Interviewer: The target is an MPN domain-containing protein from Pseudanabaenaceae.

Target sequence: MAIYLSAEHRLSMQTHAEAAYPEECCGLLLGQIQYSDPPIKIVSEVRAMRNIWDKESALNFQLPSGSDPSFQEGHDVSKIDRYSIDPEEMLGVQQKARECSLEIIGIYHSHPDARAVPSAFDEAIAWPLYSYAIVSVFQGQTDDLQSWLLDDKGSFQSEPIHLLETKQIL

Starting minibinder: MSFEELLKLLREFFSFIRSTPLSIAERRPLEVVFIKIMGAWSKGEDPDESVKEFRELIEEYKSR

Backbone model:
């Protein structure tokens, strides 16, 4: 299991993350899954999305049952350490992606002043099957990019990122 | 399936998980099958079997 993306796709995520600093940015990875052994994901487009997290969302936040109750302790939780994408906006992107024979294959977000490692909150809200790319940004400068997948137990596992040389995939 | 039907299905999914406290393990099959529905729809494939599976999972959870 690996994800393939170009240097331009990486730069797009990095640029978005730096522009949003010190807030988390988020967006979608559009592409295709090739069912080789092992299966691979090929990113064709990076799509920036609005981070709609706010203080009222924190008050109405719903976690799966059995989630760590410490997620509810922060009274000033903000976009500095949270993100949310409107599910209906996501579906609208899926509709437009269909015109190009693409699908949503992953989500990216940034970690301002933190490592490119998923938080317990990231794990609690994540969907299976999607790749989760994380861009770390320290003091307004991107530092690292890592990708993650949920395993069968709902825990994130590292996913290799390979940079495309376009002639090798076509 | 139309985009409007897919949108109704999305709304049904979120309405269900907001009203029914499911564990992470219980939510995963619904999320997997919904991703399959979106993928089939996006590729112009018939999602009917996955939609049926989604409905069956919802009914199964309601009967617990």
């Amino acid at each position: 299991m690996a994800i393939y993306l170009s240097a331009e796709h990486r730069l797009s995520m990095q640029t978005h993350a730096e522009a949003a600093y010190p807030e988390e940015c988020c967006g979608l990875l559009l592409g295709q899954i090739q069912y080789s052994d092992p299966p691979i994901k090929i990113v064709s487009e990076v799509r920036a999305m609005r981070n709609i997290w706010d203080k009222e969302s924190a008050l109405n936040f719903q976690l799966p049952s059995g989630s760590d109750p410490s997620f509810q302790e922060g009274h000033d939780v903000s976009k500095i350490d949270r993100y949310s994408i409107d599910p209906e906006e996501m579906l609208g992107v899926q509709q437009k992606a269909r015109e190009c024979s693409l699908e949503i294959i992953g989500i990216y977000h940034s970690h301002p002043d933190a490592r490119a490692v998923p938080s317990a909150f990231d794990e609690a809200i994540a969907w299976p099957l999607y790749s989760y790319a994380i861009v770390s940004v320290f003091q307004g400068q991107t530092d690292d990019l890592q990708s993650w997948l949920l395993d069968d137990k709902g825990s994130f596992q590292s996913e290799p990122i390979h940079l495309l040389e376009t002639k090798q995939i076509l | 399936m139309s985009f409007e039907e897919l949108l109704k299905l999305l709304r049904e999914f979120f309405s269900f998980i907001r009203s029914t406290p499911l564990s992470i393990a219980e939510r995963r099959p619904l999320e997997v099958v919904f991703i399959k529905i979106m993928g089939a729809w996006s590729k112009g494939e018939d999602p009917d079997e996955s939609v049926k599976e989604f409905r069956e999972l919802i009914e199964e959870y309601k009967s617990r």

Designer: All structures and effects here are computed predictions, untested by experiment.

Interviewer: What do the binder changes L10F, F14M and V32L do?

Designer: They give a predicted loss. Originally, L10 lies against target P87, E88 and L91, F14 against P87 and W127, and V32 against P128. Phenylalanine may crowd position 10, but the variant cannot be placed reliably, so its contacts are unknown.

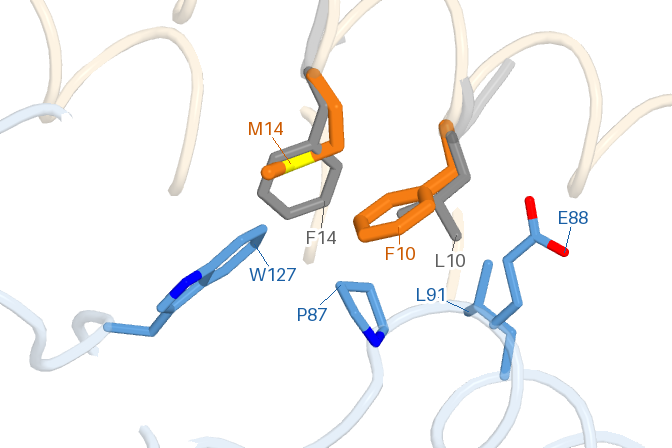
L10F and F14M near target P87, E88, L91 and W127, with old side chains gray, new ones orange and target residues blue. Only one of the repeated predictions is pictured each time, with dashes for its possible hydrogen bonds; the text goes by what most predictions agree on, which may be fewer bonds.

Interviewer: And F3W, L10Y and W41Q?

Designer: Predicted affinity decreases sharply, with no dependable binding position. Binder F3 and W41 normally cover the target helix around L91, Q94, Q95 and R98. Enlarging positions 3 and 10 while removing the ring at 41 may spoil that fit.

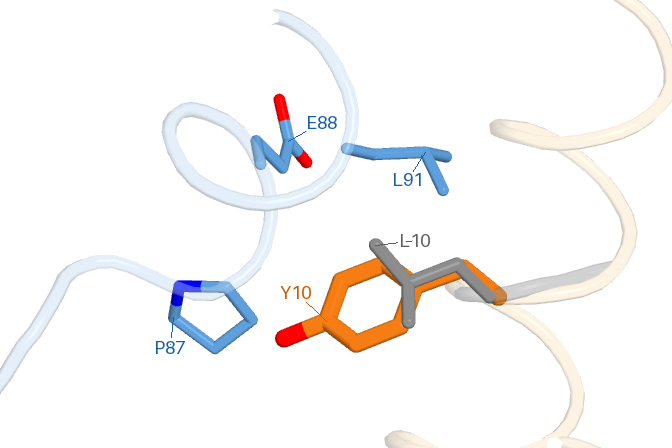
L10Y, overlaid on the earlier pose, beside target P87, E88 and L91.

Interviewer: What about L7K with R27K?

Designer: This scores below the starting design, which remains our template. There, L7 meets target E88 and L91, and R27 meets P64. Lysine at 7 could complement the glutamate but may cover the leucine poorly, though the variant's placement is too uncertain to tell.

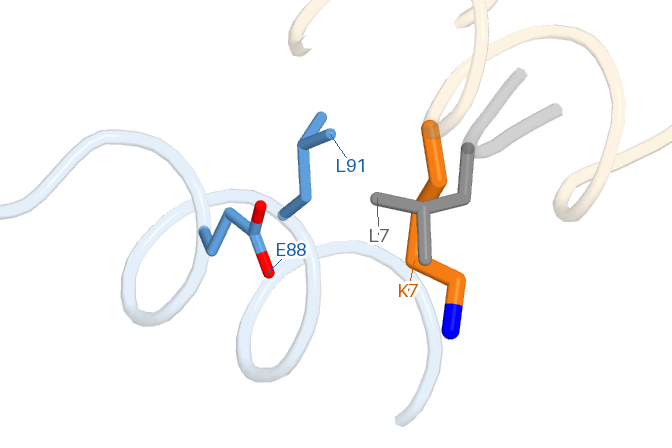
L7K beside target E88 and L91.

Interviewer: How do S23T, I24K and V32Y fare?

Designer: They bring a predicted gain and enter the template. I24 has no stable contact, whereas K24 rests against target P64 and G154 and hydrogen-bonds to the E123 and G154 backbones. Lysine's amine suits backbone carbonyls, which may help, although its effect is not isolated. Position 32 moves from target P128 to L129, position 23 stays peripheral, and binder F14 loses target W127.

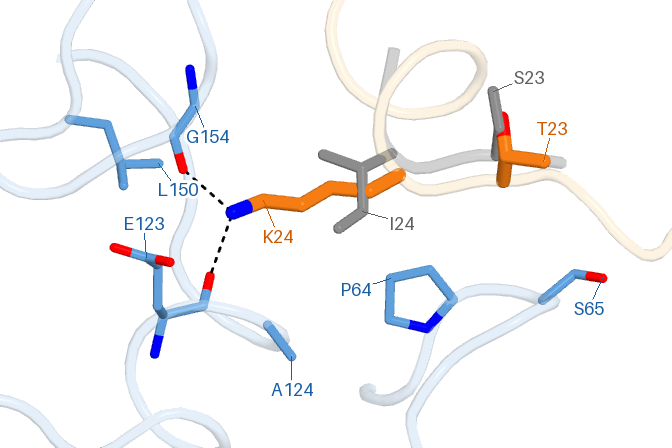
I24K and S23T near target P64, S65, E123, A124 and G154.

Interviewer: What happens with R11K, S19T, I35L and M38L?

Designer: Predicted affinity increases, and all four are kept. L35 retains target W127, L129 and Y130 and adds P128, while position 38 trades L91 for Q94. Position 19 stays out of contact. Better nonpolar fit may explain the gain, which comes despite losing R11's salt bridge to target E88.

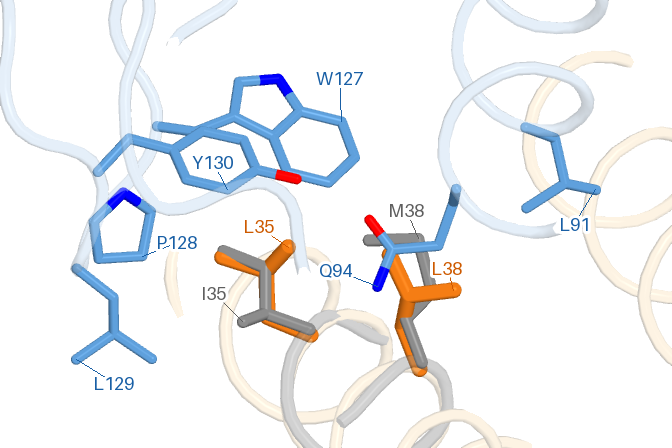
I35L and M38L near target L91, Q94 and W127 through Y130.

Interviewer: And L10W, F14L and S42D?

Designer: These are predicted to weaken binding. Position 10 exchanges target E88 for M90, L14 loses target F61, and D42 gives up a hydrogen bond to Q94 while its backbone bonds to R98. The binder shifts, perhaps to accommodate tryptophan, and its L22 loses a backbone bond to target S65.

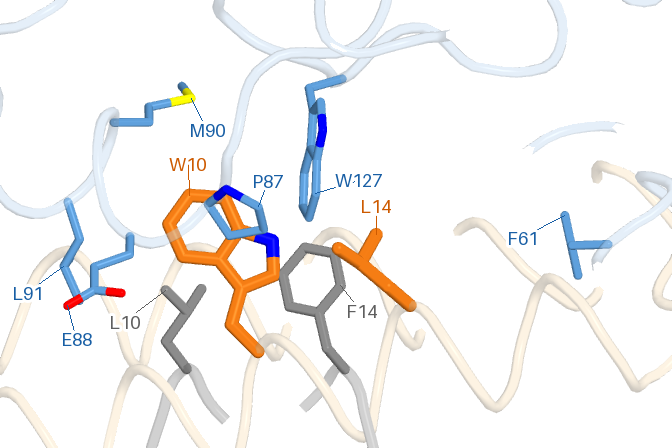
L10W and F14L near target F61, P87, E88, M90 and L91.

Interviewer: What do L22M, L35I, K43D and G44Y do?

Designer: Predicted binding is essentially unchanged, so the template stays. M22 adds backbone bonding to target S65, I35 keeps the same partners, D43 is out of contact, and Y44 settles against target R98. Binder L38 loses target Q94, so gains and losses may cancel.

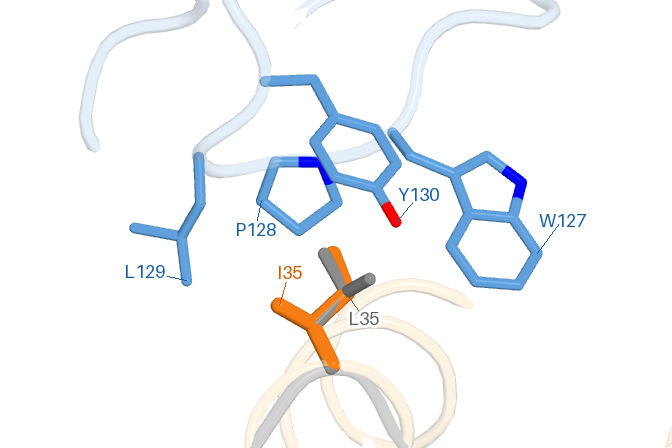
L35I beside target W127, P128, L129 and Y130.

Interviewer: How about R28L and S42T?

Designer: This variant scores above the template and replaces it. R28's contacts with target D151 and D152 give way to leucine against P128, a natural nonpolar partner. T42 preserves serine's hydrogen bond to target Q94 and, with an extra methyl group, also contacts R98. Binder K24 trades its bond to the target's G154 backbone for bonds to A124 and A126. Either change could be responsible.

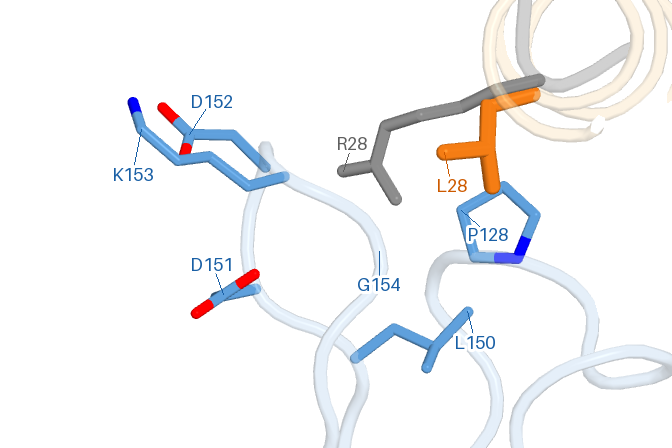
R28L near target P128 and L150 through G154.

Interviewer: What comes of K11E, F14L, I17Y and L22S?

Designer: A large predicted loss, with no trustworthy pose. In the template, F14 and I17 both touch target F61, and L22's backbone bonds to S65. Reshaping that nonpolar patch may hurt, as might putting E11 near the like-charged target E88.

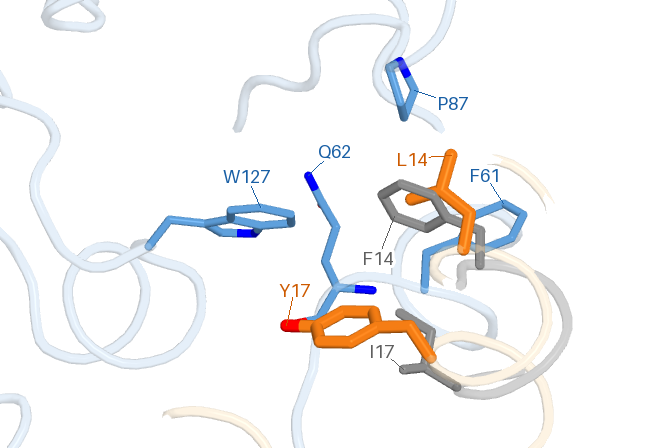
F14L and I17Y, overlaid on the earlier pose, near target F61, Q62, P87 and W127.

Interviewer: And L7A, F34Y and K43L?

Designer: The variant scores far below the template and docks differently. Alanine loses L7's contacts with target E88 and L91. Y34 still meets target W127 and adds a hydrogen bond to the I125 backbone, while L43 only grazes the target. The new bond apparently cannot offset the disruption.

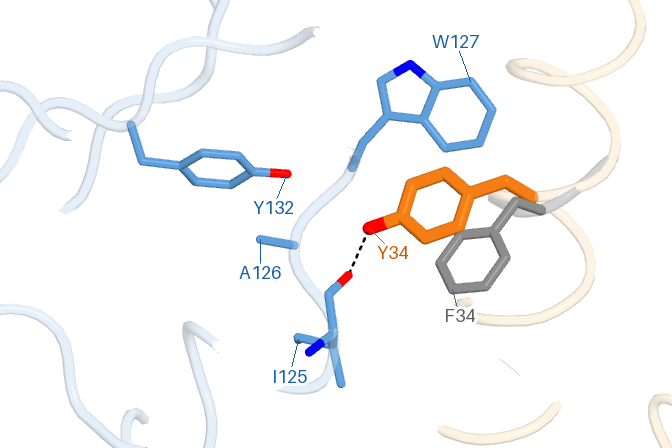
F34Y near target I125, A126, W127 and Y132, with the old binder overlaid on the new pose.

Interviewer: What about E31K with K43L?

Designer: Predicted affinity decreases. E31 hydrogen-bonds to target W127, whereas K31 turns to the backbones of E123, A124 and A126. Binder K24 uses those in the template, so the lysines may compete. The pose shifts, and L43 remains marginal.

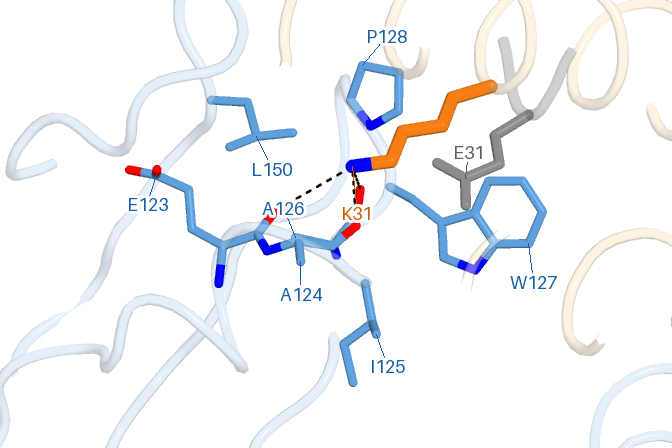
E31K near target E123 through P128.

Interviewer: And just F34Y with K43L?

Designer: That is predicted to weaken binding greatly, even with L7 intact. Y34 again keeps target W127 and bonds to the I125 backbone in a different pose. Since position 43 makes no lasting contact before or after, the likelier cause is tyrosine's hydroxyl, which needs a polar partner that phenylalanine does not.

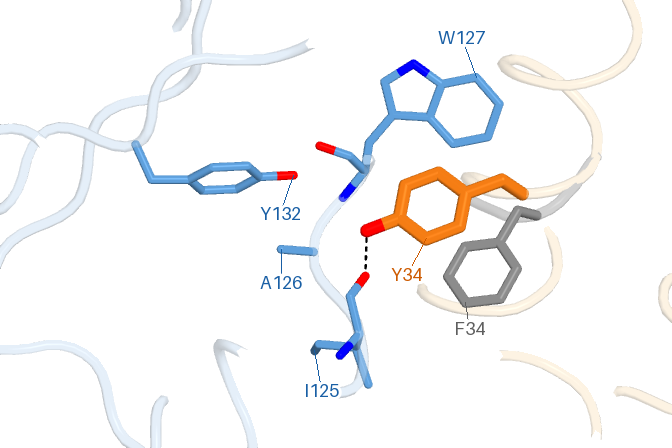
F34Y beside target I125, A126, W127 and Y132, with the old binder superimposed on the new pose.

Interviewer: How do L7A and R27Q fare?

Designer: They produce a large predicted loss. A7 loses target E88 and scarcely reaches L91. Q27 keeps target P64 but lacks arginine's hydrogen bonds to the F61 and Q62 backbones, and binder E31 loses its bond to W127. Both replacements may simply be too short.

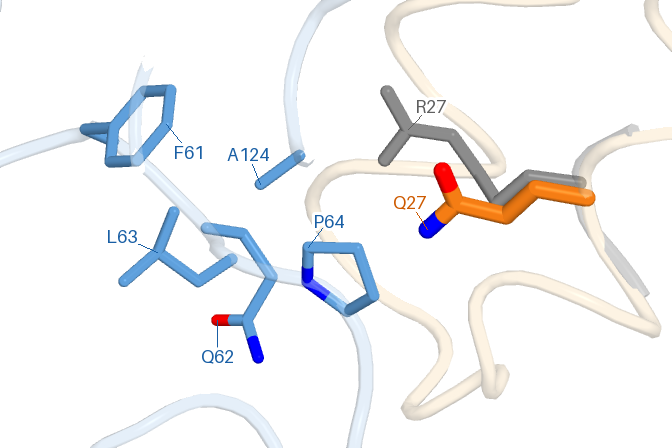
R27Q near target F61 through P64 and A124.

Interviewer: What do F13K, I17L, L22Y and K24S do?

Designer: Predicted affinity falls steeply, and the binder's placement is unresolved. The template's F13 meets target W127, I17 meets F61, and L22 bonds to S65. Serine probably cannot reach K24's backbone partners, and K13 replaces an aromatic contact with a charge, but these effects cannot be separated.

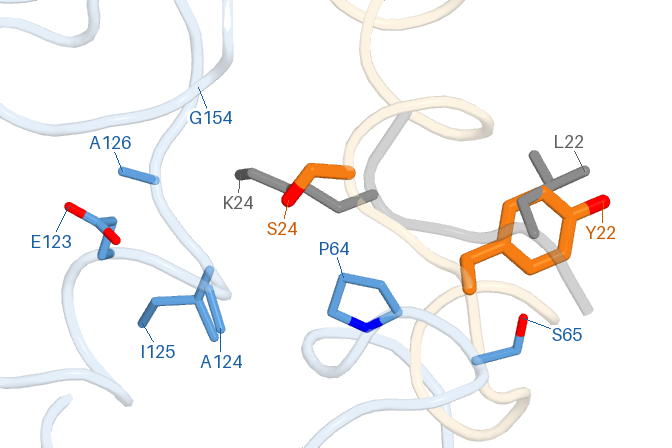
K24S and L22Y, overlaid on the earlier pose, near target P64, S65 and E123 through A126.

Interviewer: And L9V with W41F?

Designer: This scores far below the template. W41 lies along target Q95 and R98, its backbone bonded to R98, whereas F41 meets F61 in a different binding arrangement. Position 9 stays off the interface, suggesting that the larger ring matters, although valine could also unsettle the binder's first helix.

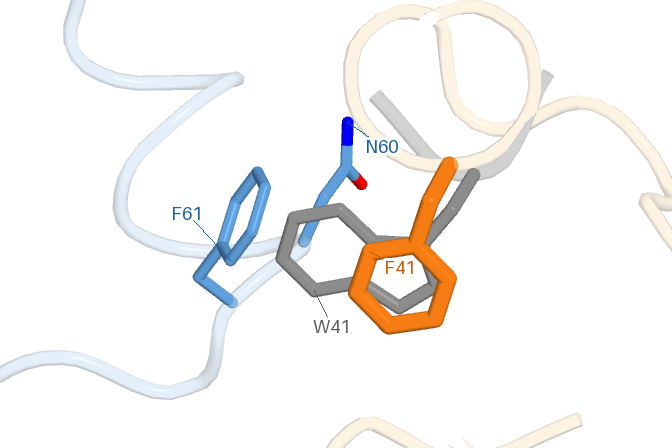
W41F near target N60 and F61, with the old binder overlaid on the new pose.

Interviewer: What about L10N, F13I, I17Q and L35F?

Designer: Binding is predicted to weaken markedly, and the binder relocates. N10 leaves target P87, E88 and L91 for the A124 backbone, and Q17 leaves F61 for P128. I13 keeps target W127 and adds P128, while F35 reaches M90 and I107. Making nonpolar contact positions polar plausibly undermines the original fit.

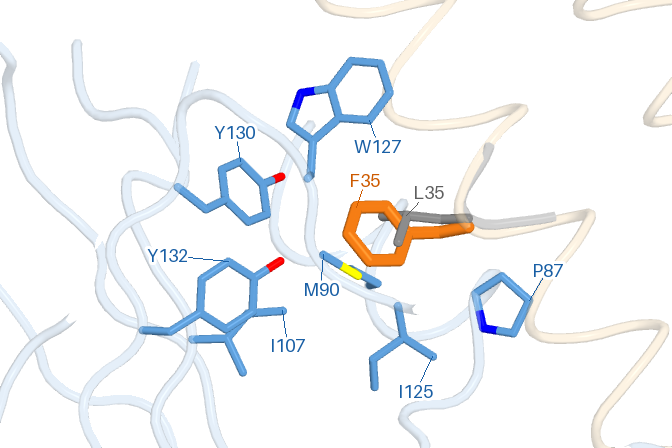
L35F near target M90, I107, W127 and Y130, with the old binder overlaid on the new pose.

Interviewer: Which design comes out best?

Designer: The template carrying R11K, S19T, S23T, I24K, R28L, V32Y, I35L, M38L and S42T. It scores far above the start, with a confidently predicted interface.

Final sequence: MSFEELLKLLKEFFSFIRTTPLTKAERLPLEYVFLKILGAWTKGEDPDESVKEFRELIEEYKSR

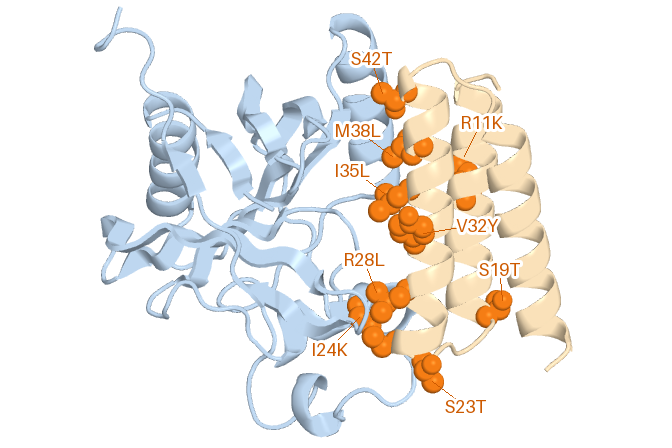
The final complex, with the target pale blue, the binder pale orange and side chains that differ from the start as orange spheres.

Interviewer: So what does this target want from a binder?

Designer: The predictions favor a closely fitted nonpolar face with polar anchors, though grouped changes make each position's preference an inference. On the first helix, F3 and leucines 6, 7 and 10 cover the target around L91, while F14 and I17 meet F61. Binder F13, F34 and L35 gather around target W127, with isoleucine apparently tolerated at 35. Binder L28 and Y32 cover target P128 and L129, and L38 and the broad W41 ring lie along Q94, Q95 and R98.

For polar contacts, they favor long donors, K24 and R27, reaching the target backbone around A124 and F61. They also favor an acceptor, E31, for target W127, a small hydroxyl side chain, T42, for Q94, and a loop backbone at 22 and 23 positioned against S65.

They disfavor variants that put aromatic or polar residues at 10, shorten 7, 14, 24, 27 or 41, reverse the charge at 31, or add a hydroxyl at 34.